# Mutating a helical minibinder against a Pseudomonas DUF1353 protein

The target is a DUF1353 domain-containing protein from Pseudomonas, possibly just one domain of it. The binding site is mostly helical, with nonpolar side chains alongside several polar and charged ones.

Target sequence: MPKPGFSAQPILRPFRSAQSCELWTLMNTVYYVSQAGRTYEAPRGMLTDLASIPTLATGLFRGVDHRAPGVIHDARYLLSPVTGEKRADLDSLFAEMCLLQGASPLQGSALHTGLELGGWHAWDDCQAAGVTWGDFDVSVLTDEEIADYRVRFKIADLRPSLRA

Starting minibinder, 84 residues: MEEKEIEEVMREHRKDLEKYREKLFREFLERFEKVEEKYGLDNVPEEEFKEMLKFAREITEEFSEYMAKKNKEKRKRILEILRR

Predicted structure:
């Protein structure tokens, strides 16, 4: 049985969007292997706001590195229209990932509760938008950044897998 | 226009849900903090942890019911605007 864990730490670049001031571009593909043995990919080039549980829960993250869990959770919300994954399962996955990253069982339950209460807006937006190239606000990228993405990400490989 | 009226209905709806969510989550956090003060994060007795999970479930169910009610109210208001 493979051990649960992350393939790498996420590399995030600040990305200012017309719809939001606080976006990040994921610069590397990250995988999480769950306790159940399933693999969850967060693809390079996705947009994330990492704001699923904001400032009310700041104390709850004491001793917890929630960045990688946040990236995986946001990616699976975005991909859920194509994968068929359910919000409840993904919110439980977030708690599992946080336990691996230093959360106590009590913290895990609190973070899970925060997501169940606060994730409705992000979930609804992801269901409405679907997974498309339009999920990237290309207009806020420089021409050089866009060209770099096309060279490094091999757009065809990334785009077809997100739309499947 | 209709478009601005619908946007205002959506804005009010979002604010109302966020306010209620914050109220419920704050109630949960108050109980969480009391348990943490008494036992610490790592030594919570099984019965106390089960009671926390039960409370968490009650809170999330209450919000789900509130949201369903408010979604229905929002839909009615939007349909009324569109029918004018």
């Amino acid at each position: 049985m493979p051990k649960p864990g992350f393939s790498a730490q996420p590399i995030l670049r600040p990305f200012r969007s017309a719809q939001s001031c606080e976006l990040w571009t994921l610069m590397n593909t990250v995988y999480y292997v769950s306790q159940a043995g399933r693999t969850y990919e967060a693809p390079r080039g996705m947009l994330t706001d990492l704001a699923s549980i904001p400032t009310l829960a700041t104390g709850l993250f004491r001793g917890v590195d929630h960045r990688a869990p946040g990236v995986i959770h946001d990616a699976r919300y975005l991909l859920s229209p194509v994968t068929g994954e359910k919000r409840a399962d993904l919110d439980s996955l977030f708690a599992e990932m946080c336990l691996l990253q230093g959360a106590s069982p009590l913290q895990g339950s609190a973070l899970h509760t925060g997501l169940e209460l606060g994730g409705w807006h992000a979930w609804d937006d992801c269901q409405a938008a679907g997974v498309t190239w339009g999920d990237f606000d290309v207009s806020v990228l420089t021409d050089e950044e866009i060209a770099d993405y096309r060279v490094r990400f091999k757009i065809a490989d990334l785009r077809p897998s997100l739309r499947a | 226009m209709e478009e601005k009226e619908i946007e205002e209905v959506m804005r009010e709806h979002r604010k109302d849900l966020e306010k209620y969510r914050e109220k419920l989550f704050r109630e949960f956090l108050e109980r969480f903090e009391k348990v943490e003060e008494k036992y610490g994060l790592d030594n919570v007795p099984e019965e106390e942890f089960k009671e926390m999970l039960k409370f968490a479930r009650e809170i999330t169910e209450e919000f789900s019911e509130y949201m369903a009610k408010k979604n229905k109210e929002k839909r009615k208001r939007i349909l009324e605007i569109l029918r004018r």

The binder lays two helices across a surface that includes target Leu56, Leu60, Leu106, Ala110, Thr113, Leu117 and Trp120. All structures and outcomes here are computed, with no experiment behind them. Each candidate is made from, and compared with, the best design so far, called the parent. Mutations always refer to the binder.

## 1. Arg26→Ala

Arg26→Ala leaves predicted binding about the same, so the parent stays. This first-helix arginine only grazes target Leu56, and alanine makes no lasting contact, which suggests there is little to lose.

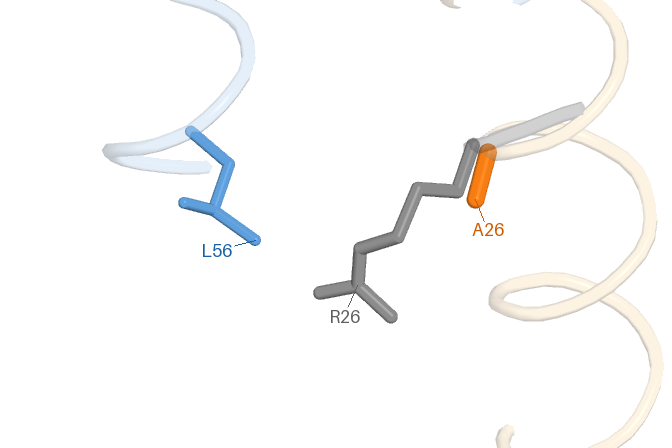
Arg26→Ala near target Leu56, with the old side chain in gray, the new one in orange and the target in blue. Throughout, dashed lines are the polar contacts of just the one model drawn; the text goes by what most predictions agree on, which may be fewer bonds.

## 2. Glu18→Phe, Phe32→Leu and Leu41→Tyr

Together, Glu18→Phe, Phe32→Leu and Leu41→Tyr are predicted to destabilize the complex severely and are dropped. In the parent, Phe32 rests against target Leu60, Leu106, Gln107 and Ala110, loop residue Leu41 meets target Gln107, and Glu18 skims target Trp120. The candidate cannot be placed reliably. Shrinking the well-surrounded Phe32 is a plausible cause, but the mutations cannot be separated.

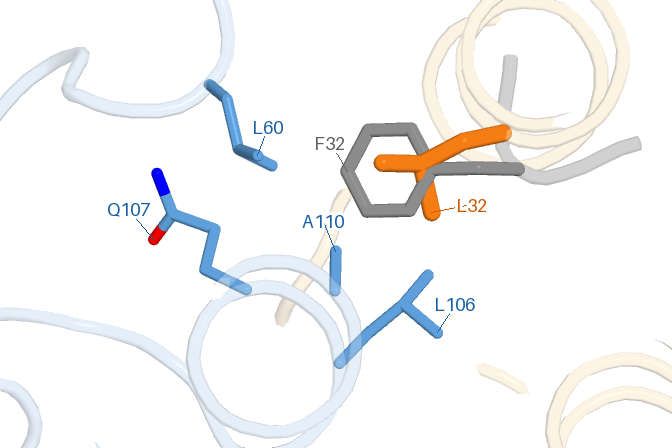
Phe32→Leu among target Leu60, Leu106, Gln107 and Ala110.

## 3. Phe28→Tyr, Phe49→Trp and Ile59→Lys

Combining Phe28→Tyr, Phe49→Trp and Ile59→Lys gives a far poorer predicted binder, and the parent stands. Its Phe28 covers target Ala110 and Thr113, while on the second helix Phe49 meets target Pro105 and Leu106, and Ile59 meets target Leu117. No trustworthy binding mode emerges after mutation. Larger rings may crowd the interface, or lysine's charge may be costly beside leucine.

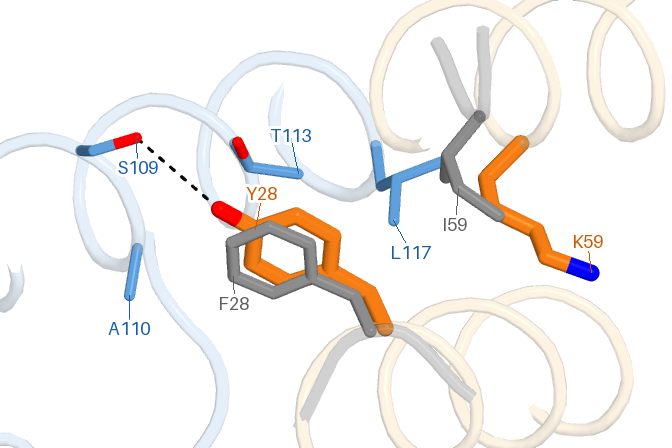
Phe28→Tyr and Ile59→Lys with target Ser109, Ala110, Thr113 and Leu117.

## 4. Leu41→Phe

Leu41→Phe is computed to be unfavorable and is not kept. From the binder's loop, the ring retains leucine's contact with target Gln107 and also reaches target Ser104. The contacts alone do not explain the decline.

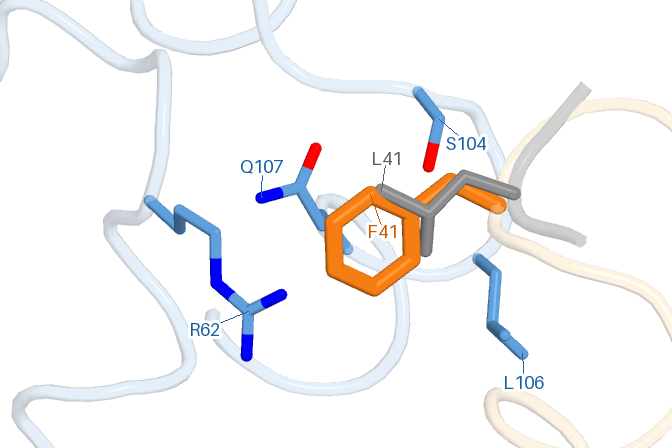
Leu41→Phe beside target Arg62, Ser104, Leu106 and Gln107.

## 5. Phe25→Ala, Leu29→Val and Phe63→Ile

The set Phe25→Ala, Leu29→Val and Phe63→Ile is computed to be strongly unfavorable and is discarded. The parent's Phe25 spans target Leu56, Thr113, Gly114 and Leu117, its Leu29 touches target Leu60, and its Phe63 lies against target Leu117 and Trp120. Every replacement is smaller, and the candidate's placement becomes uncertain. Lost hydrophobic packing is the likely reason, though each mutation's share is unknown.

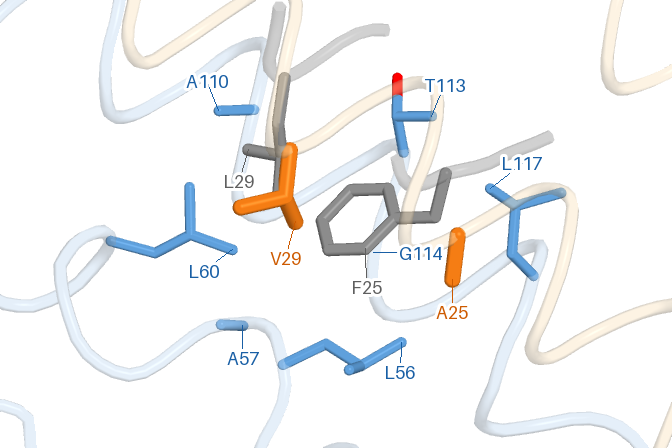
Phe25→Ala and Leu29→Val facing target Leu56, Leu60, Thr113, Gly114 and Leu117.

## 6. Phe28→Arg

Phe28→Arg is predicted to destabilize the complex greatly, so the parent remains. The ring sits on target Ala110 and Thr113, whereas the arginine variant finds no dependable fit. Burying a charge against these small, uncharged residues probably costs hydration without offering a salt bridge.

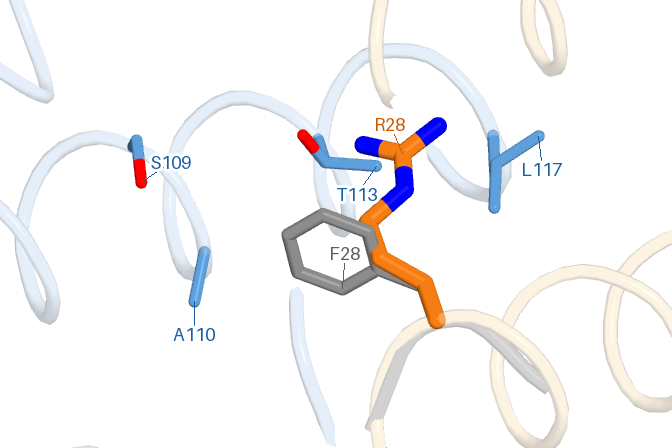
Phe28→Arg laid onto the parent's pose, with target Ser109, Ala110, Thr113 and Leu117.

## 7. Phe28→Met

Phe28→Met yields a better predicted binder, which becomes the parent. Methionine keeps the contacts with target Ala110 and Thr113, while its neighbors adjust. Binder Leu24 gains target Leu117, binder Leu29 gains target Phe61, and binder Phe32 trades target Gln107 for Ser109. Binder Met52 loses target Leu106. A flexible nonpolar chain may let the helices settle together more comfortably than a rigid ring does.

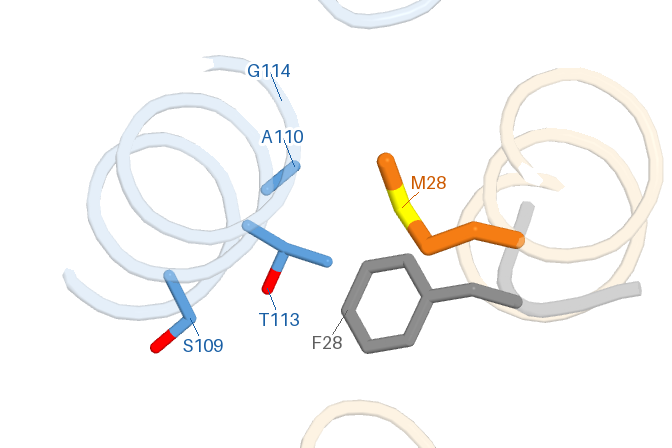
Phe28→Met against target Ser109, Ala110, Thr113 and Gly114.

## 8. Leu41→Met

With Leu41→Met, the candidate is a poorer predicted binder, and leucine stays. Methionine keeps target Gln107 and adds target Leu60, while binder Glu36 and Met52 pick up target Leu106. However, binder Val35 loses that same leucine, and binder Arg14 loses its hydrogen bond to target His121. These losses may outweigh the gains.

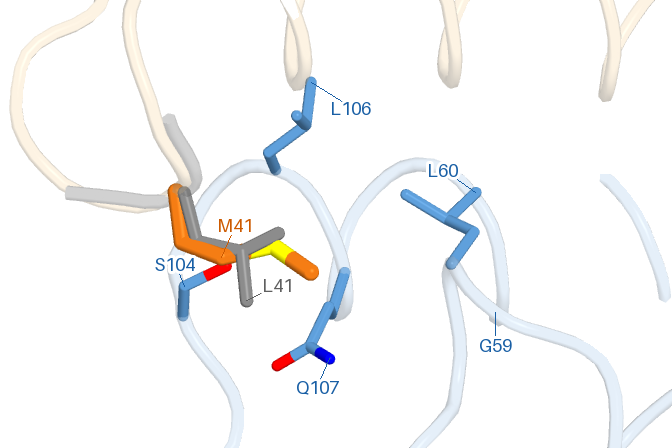
Leu41→Met near target Leu60, Ser104, Leu106 and Gln107.

## 9. Phe49→Ala

Phe49→Ala is computed to be highly unfavorable and is rejected. The parent's ring leans on target Pro105, and with alanine the binder has no reliable position. Aromatic rings stack well on proline, so this one may anchor its end of the second helix.

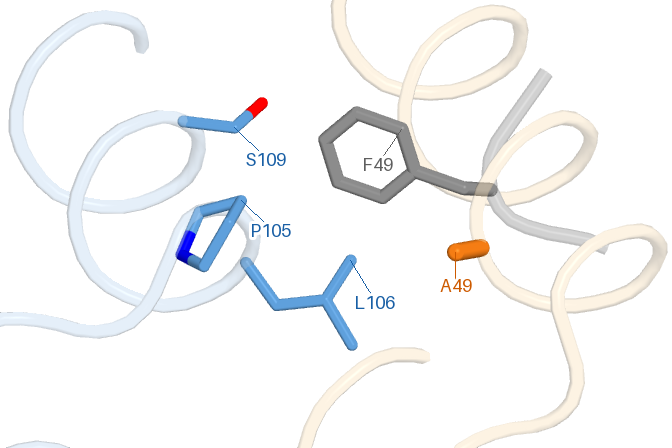
Phe49→Ala opposite target Pro105, Leu106 and Ser109.

## 10. Arg14→Phe

Arg14→Phe is roughly neutral in the prediction, leaving the parent in place. Arginine, on the first helix, touches and hydrogen-bonds to target His121, whereas phenylalanine rests on target Trp120. Aromatic packing may compensate for the lost polar interaction.

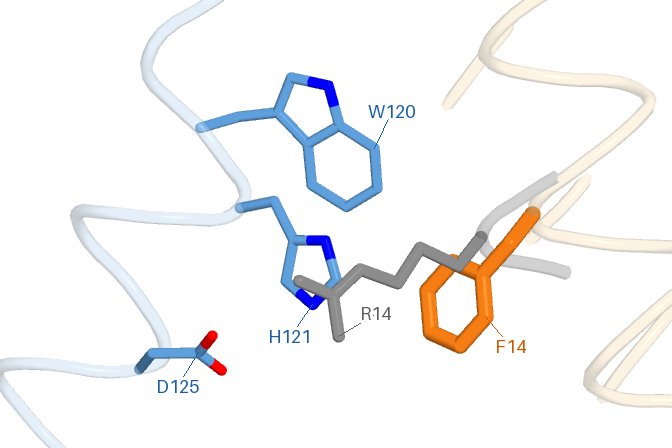
Arg14→Phe by target Trp120, His121 and Asp125.

## 11. Leu53→Ile

Predicted binding hardly moves with Leu53→Ile, which is not adopted. Both isomers only brush target Ser109 from the second helix, consistent with a peripheral position.

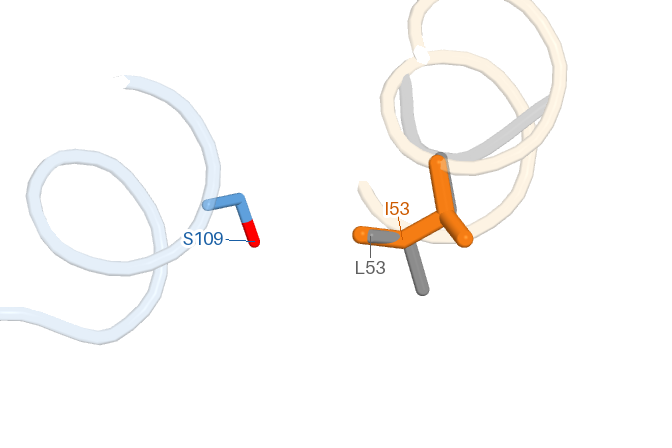
Leu53→Ile next to target Ser109.

## 12. Phe49→Asp

Phe49→Asp is predicted to destabilize the complex, so phenylalanine is retained. Aspartate gives up target Pro105 without finding a stable partner, and binder Ile59 loses target Leu117. This again suggests that the ring matters, although the contacts do not explain why aspartate costs less than alanine.

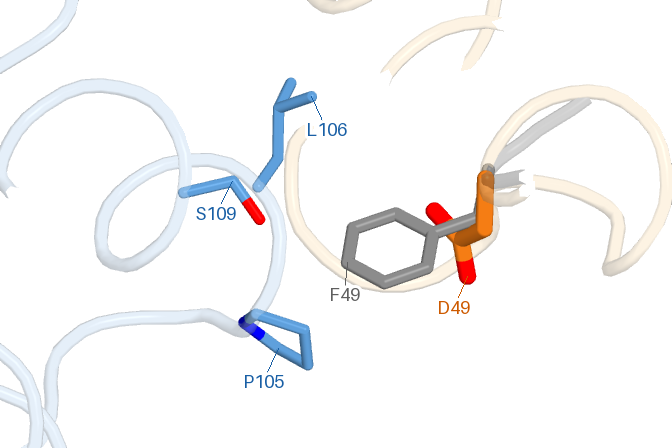
Phe49→Asp with target Pro105, Leu106 and Ser109.

## 13. Arg14→Tyr

Arg14→Tyr makes no appreciable computed difference, and the parent is unchanged. Like phenylalanine, tyrosine exchanges the interactions with target His121 for contact with target Trp120. The position appears to accept either arrangement.

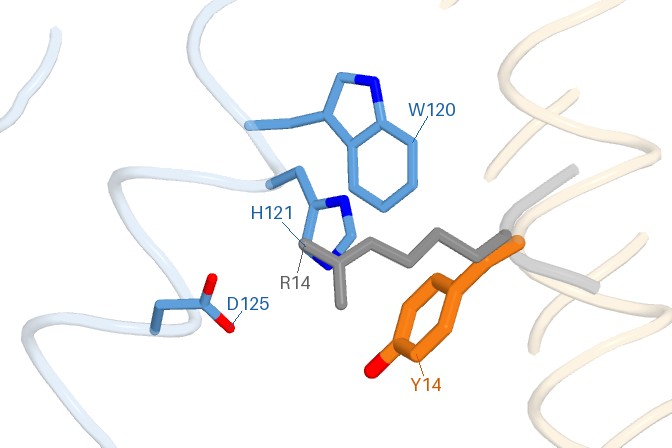
Arg14→Tyr near target Trp120, His121 and Asp125.

## 14. Met52→Phe

Met52→Phe is predicted to stabilize the complex and joins Met28 in the new parent. Methionine at this second-helix position has no persistent target contact, but phenylalanine reaches target Leu106, Ser109 and Ala110. Binder Phe32 shifts from target Ser109 back to Gln107, while binder Leu29 and Glu36 lose target Phe61 and Leu60, respectively. The ring plausibly fills space that methionine leaves open.

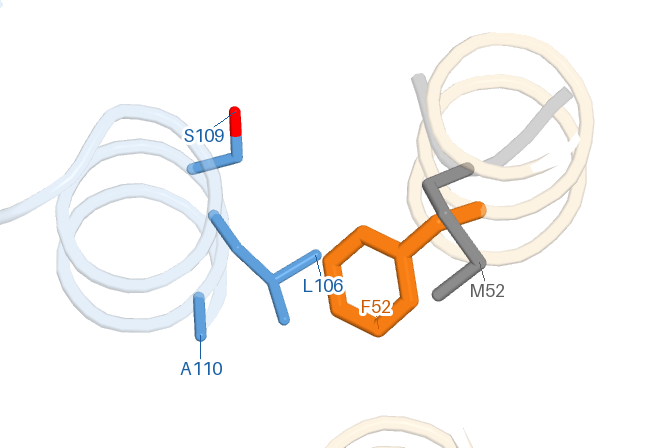
Met52→Phe against target Leu106, Ser109 and Ala110.

## 15. Arg21→Ser, Met28→Leu and Met67→Gln

Arg21→Ser, Met28→Leu and Met67→Gln are jointly computed to be favorable, and all are carried forward. Leucine preserves methionine's contacts with target Ala110 and Thr113. Serine gives up arginine's packing against target Leu117 and Gly118, only skimming target Leu117 and Trp120. Glutamine just grazes target Trp120, on which binder Met67 rests in the parent.

Elsewhere, binder Glu18, Phe25 and Arg26 gain contacts with target Trp120, Ala57 and Leu56, respectively. The first helix may be seating better, but no single mutation can be credited.

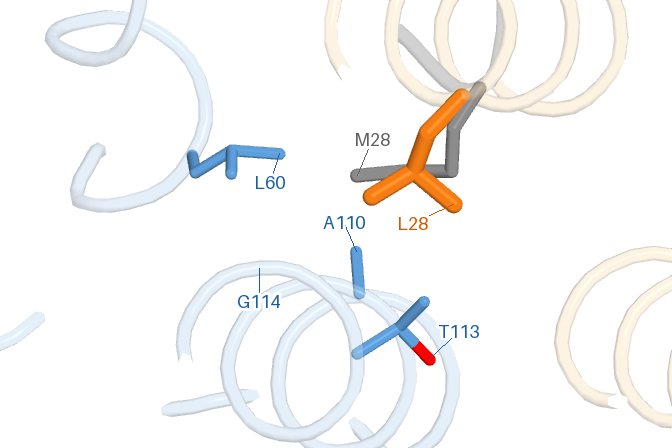
Met28→Leu with target Leu60, Ala110, Thr113 and Gly114.

## The resulting design

Candidate 15 is the best overall and a far better predicted binder than the start. It carries Arg21→Ser, Phe28→Leu, Met52→Phe and Met67→Gln.

Final sequence: MEEKEIEEVMREHRKDLEKYSEKLFRELLERFEKVEEKYGLDNVPEEEFKEFLKFAREITEEFSEYQAKKNKEKRKRILEILRR

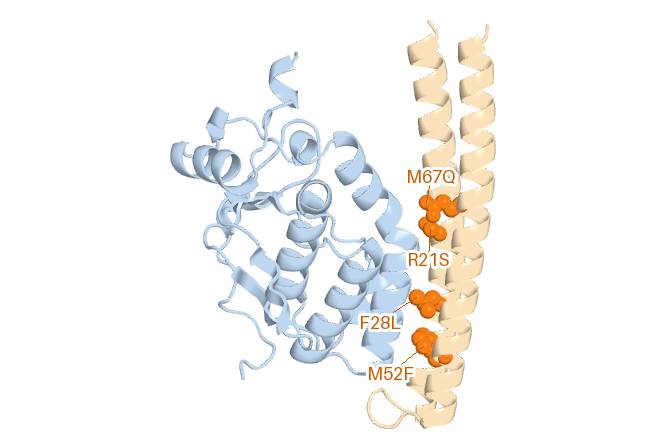
The final complex, with the target in pale blue, the binder in pale orange and side chains that differ from the start as orange spheres.

## What this target wants

The predictions favor a continuous nonpolar face along the target helix running from Pro105 to Trp120. Binder position 28, opposite target Ala110 and Thr113, suits a medium-sized nonpolar side chain: methionine improves on phenylalanine, and leucine works within a combined change. Phenylalanine is favored at binder positions 49 and 52, around target Pro105, Leu106 and Ala110. Binder Phe25, Leu29, Phe32, Ile59 and Phe63 complete the face and look worth keeping, though that evidence comes from contacts and grouped mutations.

At the edges, the final model has salt bridges from binder Glu36 to target Arg62 and from binder Arg14 to target Asp125. Binder Arg14 and Glu18 hydrogen-bond to target His121, as binder Thr60 does to target Glu116. In an earlier parent, position 14 also tolerates phenylalanine or tyrosine.

The predictions argue against arginine at binder position 28, alanine or aspartate at 49, and shrinking several central hydrophobic residues at once. They also favor leucine at loop position 41, where phenylalanine and methionine touch more of the target yet give poorer predicted binders.